The target is a phage integrase SAM-like domain-containing protein from Flavobacteriaceae.

Target sequence: MASIQTVLMNKPNRRMFYPIAIRITKDRKSSYIFTGQYIDKLQWNDAKGQVRKSHPDALSINQLIYKKLSDVEPG

Starting antibody Fv, with each chain numbered sequentially: VH: EVQLVQSGRGLVRPGGSLRLSCAASGFTIDDKMMSWVRQGPGMGLEWVSTIFGDDGSTYYVDSVKGRFTISRDNSKDTLFLHMTSLRAEDTAVYYCAKIKINPDNSIIIDSWGQGTLVTVSS VL: DIVMTQSPSTLSASVGDRVTITCRASQSIYDYLAWYQQKPGKAPKLLMYKASKLHTGVPSRFSGSGSGTEFTLTISSLQTDDFATYYCQKSAGEPFTFGPGTKVEIK

The two are predicted to dock like this:
């Protein structure tokens, strides 16, 4: 059974901001689907796997994340 | 009409404790990123602590970890800094600060309290 | 950790002068830099963000430029209201470090 988790990658792509990705883990192997979104580490809620409400684009980014999750999760 | 109104000055001996307060008006603090910034006598500005609005998680500069606690009361829109084990180097004006995050991810302080002088002297 | 420095530490000037203050970062911070003005006995206030964007209500005689590691704040014609200390700040990627300040004094 695969596990699916939204994560902030631990290496910044633009030196100061971190990519948001969906990690799919099956049989102890992980693959990543990148959302194209980059955010400051402070604005990432790791426990909830989403952008913090304090970010002005939190709703739109979190909606994008949810759409990408629905594309990879079984029906 | 955003305002941050801080508690009055405090004088304390080394090793003592003090709680600062900062009452917000013109906005609610429950979803905001709020911080404390201090300024020693004749010194520049130093960020001290932050509380995040969405889950109440906290961050501290290393020099105050274990001694200072940031907290809030959302029903009264009030930010607190509880300081213990105070040292002479903690002497400063303490400002509460409202953090604005811009769409480009830049972070600024868009509102400051009037400041609270804390003096730690033996 | 990225160190922020400012020059000069103190600057003496007359009303009407063009004043330039420099801020340097030890590593590139791109254009994530903010400027604050602080008058004696008062809290700081925001002047500029993203290196060159003027905050609402700030007079147009203030301008900012730079990217990477070197930034400037310019006051095109100094006025009496502008005698203050100016701080730069790294405004993205924790910690949000302030520069040590530049005091602008009346000559």
């Amino acid at each position: 059974m695969a596990s699916i988790q939204t994560v902030l990658m631990n290496k910044p792509n633009r030196r100061m901001f971190y990519p948001i990705a969906i990690r799919i883990t099956k049989d102890r192997k992980s693959s990543y689907i990148f959302t194209g979104q980059y955010i400051d580490k402070l604005q990432w809620n790791d426990a909830k796997g989403q952008v913090r409400k304090s970010h002005p684009d939190a709703l739109s980014i979190n909606q994008l994340i949810y759409k990408k999750l629905s594309d990879v999760e079984p029906g | 009409e955003v305002q941050l109104v801080q508690s009055g000055r405090g004088l304390v001996r080394p090793g003592g404790s003090l709680r600062l307060s900062c009452a917000a008006s013109g906005f609610t603090i429950d979803d905001k990123m709020m911080s404390w910034v201090r300024q020693g006598p004749g010194m520049g500005l130093e960020w001290v602590s932050t509380i995040f609005g969405d889950d109440g998680s906290t961050y501290y500069v290393d020099s105050v970890k274990g001694r200072f606690t940031i907290s809030r009361d959302n029903s009264k829109d009030t930010l607190f800094l509880h300081m213990t084990s105070l040292r002479a180097e903690d002497t400063a004006v303490y400002y509460c600060a409202k953090i604005k995050i811009n769409p480009d991810n830049s972070i600024i302080i868009d509102s400051w309290g009037q400041g609270t002088l804390v003096t730690v002297s033996s | 950790d990225i160190v922020m420095t400012q020059s000069p530490s103190t600057l003496s000037a007359s009303v009407g002068d063009r004043v330039t203050i420099t801020c340097r970062a030890s590593q590139s911070i791109y254009d994530y830099l903010a400027w604050y003005q602080q008058k004696p006995g008062k809290a700081p206030k925001l002047l500029m963000y993203k290196a060159s964007k003027l905050h609402t209500g700030v007079p147009s005689r203030f301008s900012g430029s730079g990217s990477g590691t070197e930034f400037t704040l310019t006051i095109s014609s100094l006025q009496t209201d502008d005698f203050a200390t100016y701080y730069c700040q790294k405004s993205a990627g924790e910690p949000f470090t302030f520069g040590p300040g530049t005091k602008v004094e009346i000559k």

The structures here are computed, and the effect of each sequence change is inferred from them rather than measured.

The first mutant changes heavy-chain F to Q at position 52 and S to T at position 106. F52 lies against target L42 and R52, while S106 has no stable contact. Against the starting design, the pair likely wins on binding and becomes the baseline. Q52 stays against target R52 and hydrogen bonds to the L42 backbone, which a phenyl ring cannot do. That bond is a plausible reason, although T106, still without a partner, comes along with it.

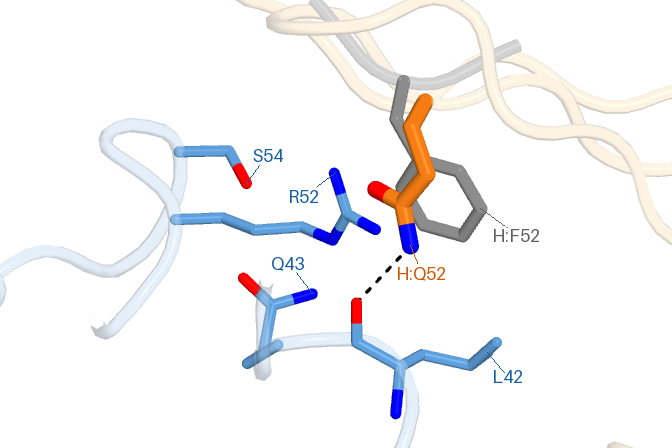
Heavy-chain F to Q at position 52 near target L42, Q43, R52 and S54, with the old side chain gray, the new one orange and the target blue. Throughout, dashed lines are the polar contacts of just the one model drawn; some don't hold up in repeat predictions, and the text doesn't count them.

In the light chain we next change Y to N at position 32 and F to I at position 96. Y32 rests on target R15 and F17, and F96 on L42. Relative to the baseline, the predicted association strengthens, and both replacements stay. N32 hydrogen bonds to the target R15 backbone. I96 loses its contact, but heavy-chain I107 now reaches target L42. Again, an amide that reaches the target's backbone may be worth more than a ring.

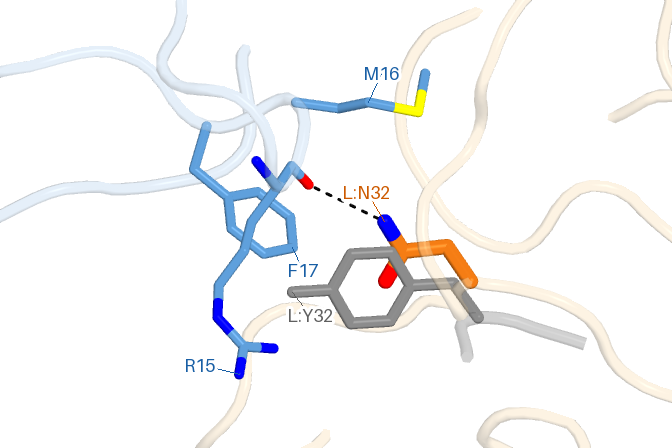
Light-chain Y to N at position 32, with target R15, M16 and F17.

Heavy-chain P103 touches target P56, and light-chain E94 touches target L42. With P to H at position 103 and E to L at position 94, interaction is predicted to be favoured, making this the baseline. H103 keeps target P56 and adds a hydrogen bond to D57, while L94 gives target L42 a nonpolar neighbour. Either could account for the gain.

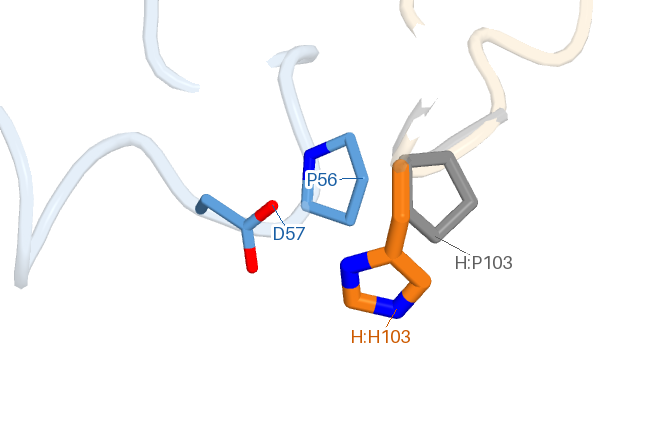
Heavy-chain P to H at position 103, with target P56 and D57.

Now take heavy-chain N to K at position 105 with light-chain L to V at position 94. N105 sits against target F17 and I39 and hydrogen bonds to H55 and the Y38 backbone; L94 meets target L42. The pair is predicted to hurt binding badly, and no reliable complex emerges. A long, charged lysine may not fit the asparagine's niche, though the shorter valine could contribute.

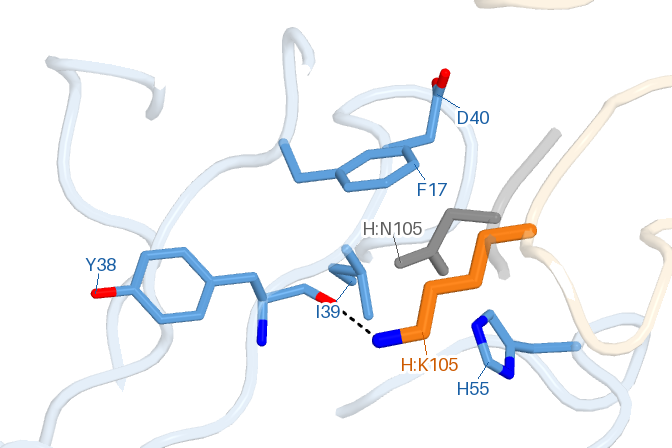
Heavy-chain N to K at position 105, with target F17, Y38, I39, D40 and H55.

Heavy-chain D54 makes a salt bridge with target R52 and a hydrogen bond to N45, whereas heavy-chain T106 only grazes target F17. Upon changing D to L at position 54 and T to F at position 106, the complex is expected to form far less readily. The antibody has no dependable placement. Leucine can make neither polar interaction, and phenylalanine may crowd its loop.

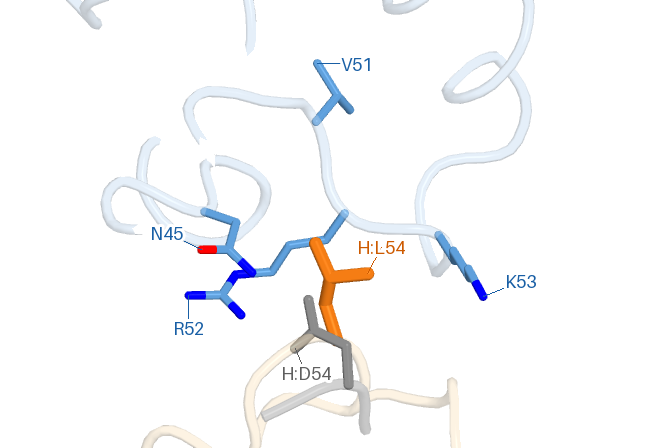
Heavy-chain D to L at position 54, laid onto the earlier design's pose, with target N45, V51, R52 and K53.

The next mutant has heavy-chain Q to E at position 52 and light-chain A to E at position 92. Q52 bonds to the target L42 backbone, and A92 nestles against target M16 and F17. Against the baseline, it likely loses by a wide margin. E52 bonds to target S54 instead, E92 has no lasting contact, and heavy-chain D54 loses its salt bridge. Glutamate lacks the amide's hydrogen-bond donor and probably suits the nonpolar M16 and F17 poorly.

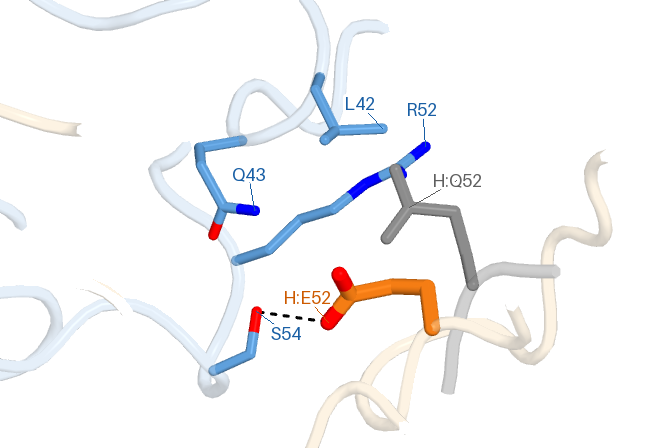
Heavy-chain Q to E at position 52, with target L42, Q43, R52 and S54.

Heavy-chain D55 also forms a salt bridge with target R52, while heavy-chain I107 brushes target D40 and L42. Changing D to T at position 55 and I to S at position 107 greatly weakens the predicted association, leaving the binding mode uncertain. The lost charge is one suspect, but the isoleucine might also be supporting its own loop.

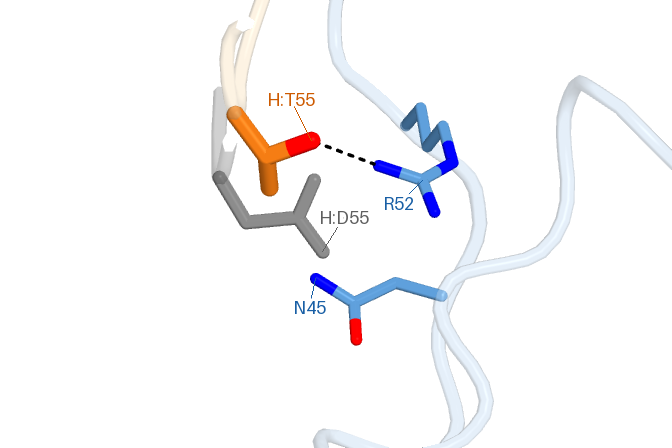
Heavy-chain D to T at position 55, with target N45 and R52.

Also in the heavy chain, we change D to E at position 31 and H to K at position 103. D31 leans on target K53, and H103 covers target P56 and bonds to D57. Interaction is predicted to be strongly disfavoured. E31 only skims target K53 and S54, yet K103 keeps P56 and makes a salt bridge with D57. These contacts do not explain so large a drop.

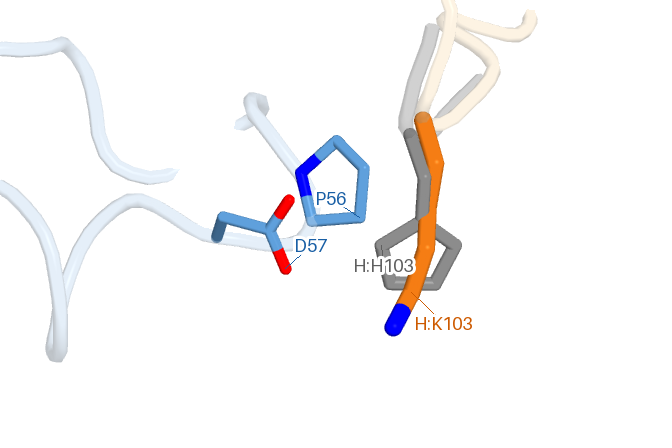
Heavy-chain H to K at position 103, with target P56 and D57.

Consider light-chain G to F at position 93 and L to F at position 94. The G93 backbone hydrogen bonds to target D40, and L94 sits on L42. In the prediction, this hurts binding severely. Both contacts survive and F93 adds target R15 and M16, though light-chain A92 leaves M16. Perhaps adjacent rings strain a loop that relies on glycine's flexibility.

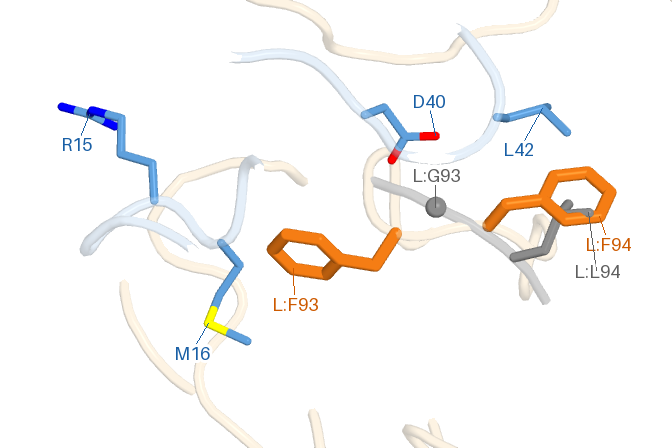
Light-chain G to F at position 93 and L to F at position 94, with target R15, M16, D40 and L42.

Next come heavy-chain N to H at position 105, where N105 bonds to target Y38 and H55, and light-chain L to E at position 94, beside target L42. The complex is expected to form about as readily, and the baseline stands. H105 reproduces the asparagine's packing and both bonds, plausibly because it too is a compact donor and acceptor. E94 still touches target L42, so leucine seems dispensable here.

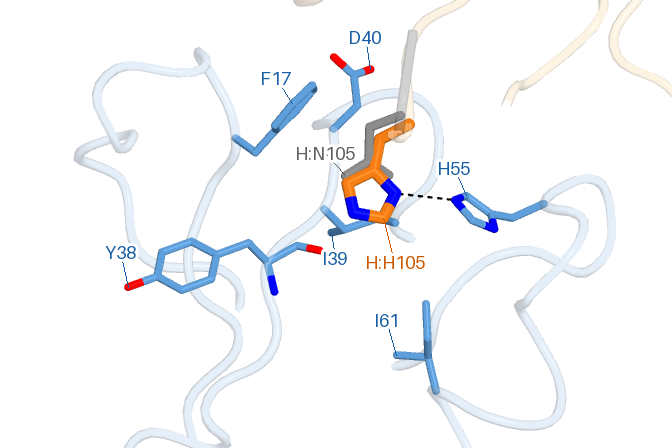
Heavy-chain N to H at position 105, with target F17, Y38, I39, D40, H55 and I61.

Heavy-chain D31 contacts target K53, and light-chain S28 is only fleetingly near target M16. With D to V at position 31 and S to G at position 28, the mutant likely loses to the baseline. V31 gives up target K53 and just brushes S54, while G28 remains marginal. Since the mutant carrying glutamate also fares poorly, aspartate's length may matter along with its charge.

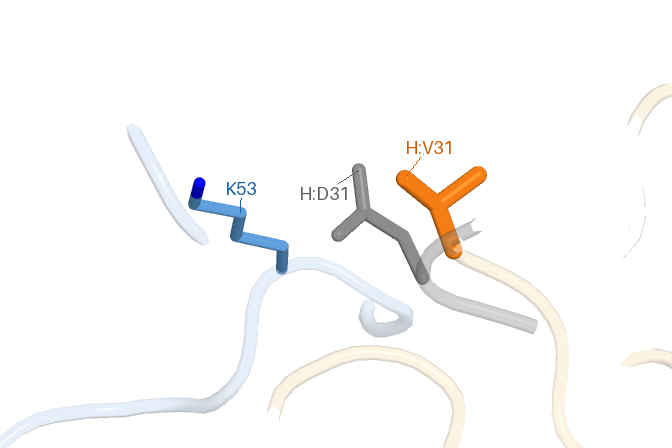
Heavy-chain D to V at position 31, with target K53.

We then combine heavy-chain H to S at position 103 with N to H at position 105. H103 engages target P56 and D57, and N105 the niche around target Y38 and H55. The modelled association weakens sharply. S103 keeps the bond to target D57 but loses its packing, while H105 retains every contact. The lost packing may matter, but hardly accounts for the size of the effect.

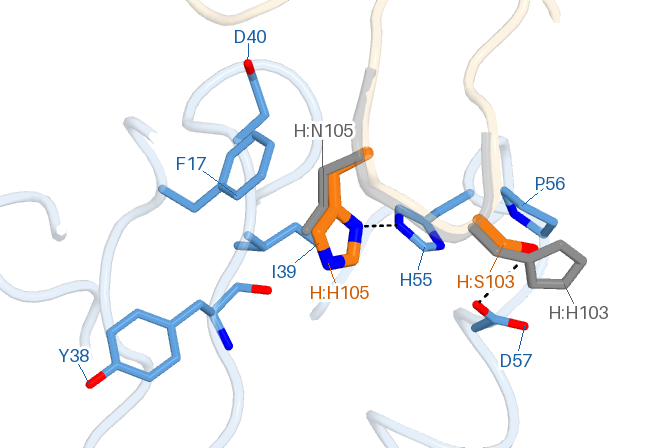
Heavy-chain H to S at position 103 and N to H at position 105, with target F17, Y38, I39, D40, H55, P56 and D57.

Light-chain Y30 touches and hydrogen bonds to target R15, and light-chain A92 meets target M16 and F17. With Y to S at position 30 and A to Y at position 92, interaction is predicted to be favoured, and both enter the baseline. S30 stays against target R15 without the bond, Y92 lies on M16 and F17, and light-chain N32 now reaches F17 too. A ring should cover this nonpolar patch better than a methyl, and the smaller serine may make room for it.

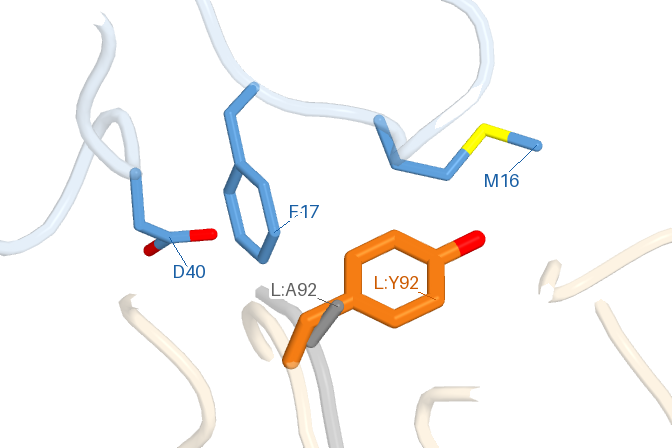
Light-chain A to Y at position 92, with target M16, F17 and D40.

Turn to heavy-chain D to N at position 54 and I to E at position 101. D54 engages target R52 and N45, while I101 lies across target Q43, S54, H55 and P56. This is predicted to hurt binding greatly, with no trustworthy arrangement of the complex. Removing a charge beside the arginine and adding one at a packed site could each be costly.

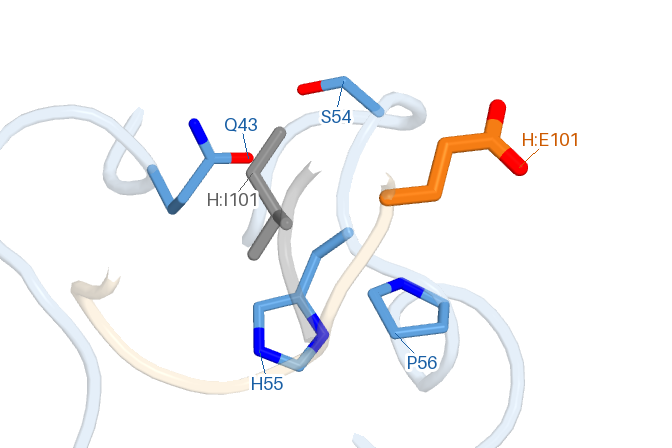
Heavy-chain I to E at position 101, laid onto the earlier design's pose, with target Q43, S54, H55 and P56.

Heavy-chain Y59 rests on target L42, and light-chain D31 makes a salt bridge with target R15. Upon changing Y to T at position 59 and D to S at position 31, the complex is expected to form about as readily, so the baseline is kept. Neither new residue holds a contact, which suggests that both original interactions are expendable.

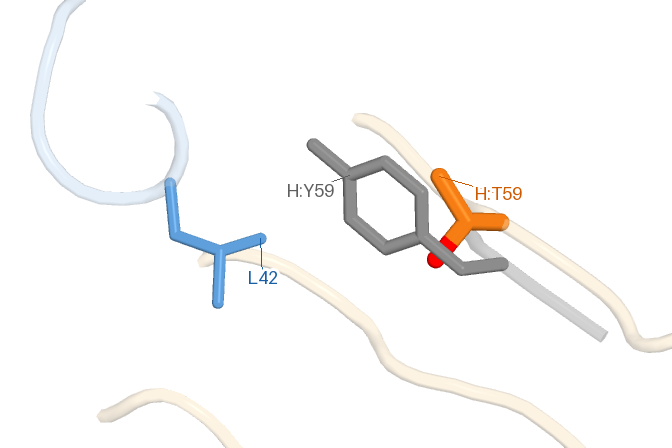
Heavy-chain Y to T at position 59, with target L42.

Another heavy-chain mutant has G to P at position 53 and N to L at position 102. G53 has no regular partner, and N102 grazes target H55 and P56. It likely ties with the baseline and is not carried forward. P53 meets target K53 and S54, heavy-chain D30 gains a backbone hydrogen bond to K53, and L102 remains peripheral. Light-chain N32 loses target F17, possibly offsetting the gains.

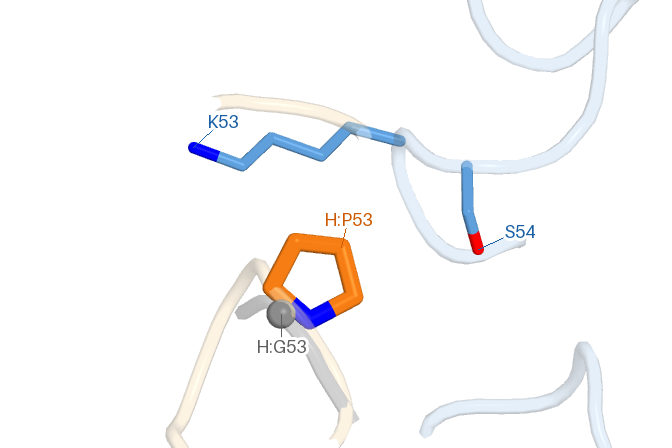
Heavy-chain G to P at position 53, with target K53 and S54.

Light-chain S30 sits against target R15, and light-chain Y92 covers target M16 and F17. Changing S to G at position 30 and Y to P at position 92 weakens the predicted association. Both new residues make only glancing contact, and heavy-chain N105 slips off target I39. Uncovering the nonpolar patch is a likely cause, although glycine and proline may also reshape the loops.

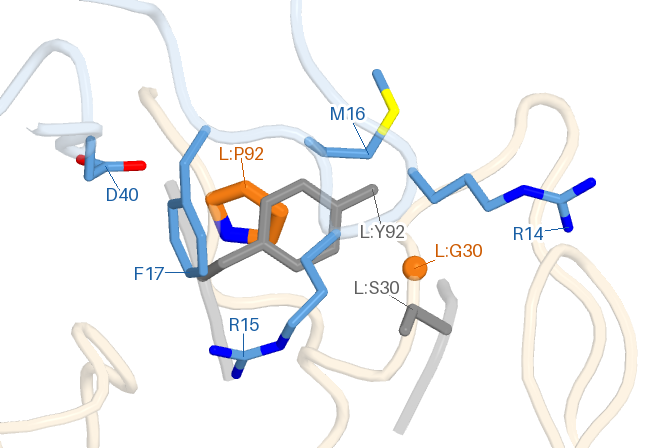
Light-chain S to G at position 30 and Y to P at position 92, with target R14, R15, M16, F17 and D40.

Heavy-chain I101 spans target Q43 and S54 to P56, and heavy-chain H103 engages target P56 and D57. With I to V at position 101 and H to S at position 103, interaction is predicted to be essentially unaffected, and the baseline stays. V101 keeps all the isoleucine's partners, and S103 still bonds to target D57. Packing at 103 therefore looks optional here, and the earlier drop with S103 probably depends on H105 or on the older light chain.

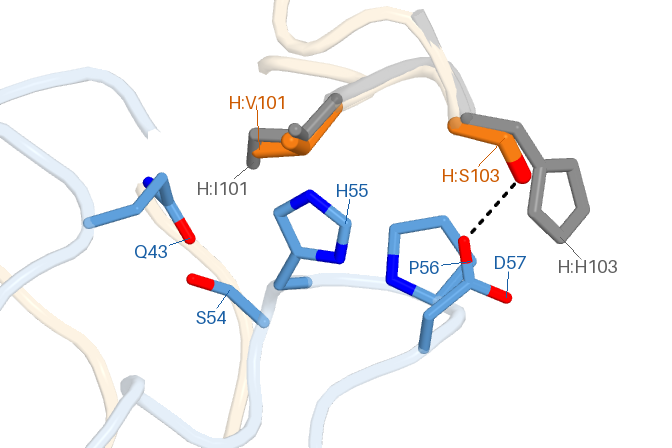
Heavy-chain I to V at position 101 and H to S at position 103, with target Q43, S54, H55, P56 and D57.

The best design carries heavy-chain Q52, H103 and T106 with light-chain S30, N32, Y92, L94 and I96. It is predicted to bind far better than the start, through a confidently modelled interface.

Its sequence is: VH: EVQLVQSGRGLVRPGGSLRLSCAASGFTIDDKMMSWVRQGPGMGLEWVSTIQGDDGSTYYVDSVKGRFTISRDNSKDTLFLHMTSLRAEDTAVYYCAKIKINHDNTIIIDSWGQGTLVTVSS VL: DIVMTQSPSTLSASVGDRVTITCRASQSISDNLAWYQQKPGKAPKLLMYKASKLHTGVPSRFSGSGSGTEFTLTISSLQTDDFATYYCQKSYGLPITFGPGTKVEIK

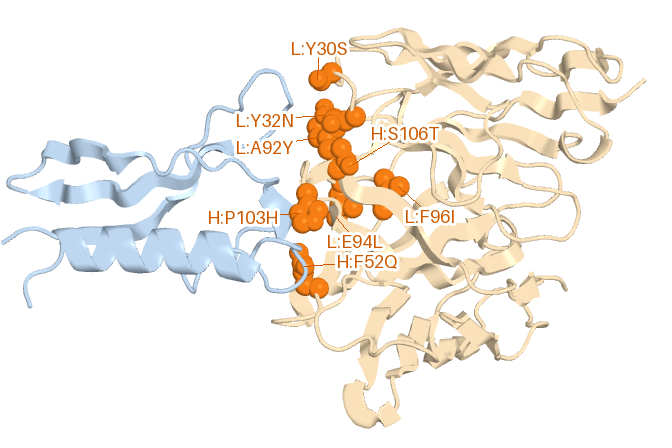
The whole final complex, with the target pale blue, the antibody pale orange and side chains that differ from the start as orange spheres.

Because the replacements come in pairs, each position's preference is an inference. In the heavy chain, the predictions favour aspartates at 54 and 55 around target R52, aspartate at 31 beside target K53, and glutamine at 52 for the target L42 backbone. They favour a branched nonpolar residue at 101 against target Q43 and S54 to P56, and a hydrogen bond from 103 to target D57. At 105 they favour a compact polar residue bridging target Y38 and H55, with asparagine safer than histidine.

In the light chain, they favour serine at 30 together with tyrosine at 92 over target M16 and F17, asparagine at 32 for the target R15 backbone, and glycine at 93 beside target D40. Leucine or glutamate serves at 94, and the contacts from light-chain D31 and heavy-chain Y59 seem optional.

The predictions argue against neutralising the aspartates around target R52, placing glutamate at heavy-chain 52 or 101 or light-chain 92, placing lysine at heavy-chain 103 or 105, and putting rings at both light-chain 93 and 94. An added salt bridge or extra packing does not by itself improve predicted binding to this target.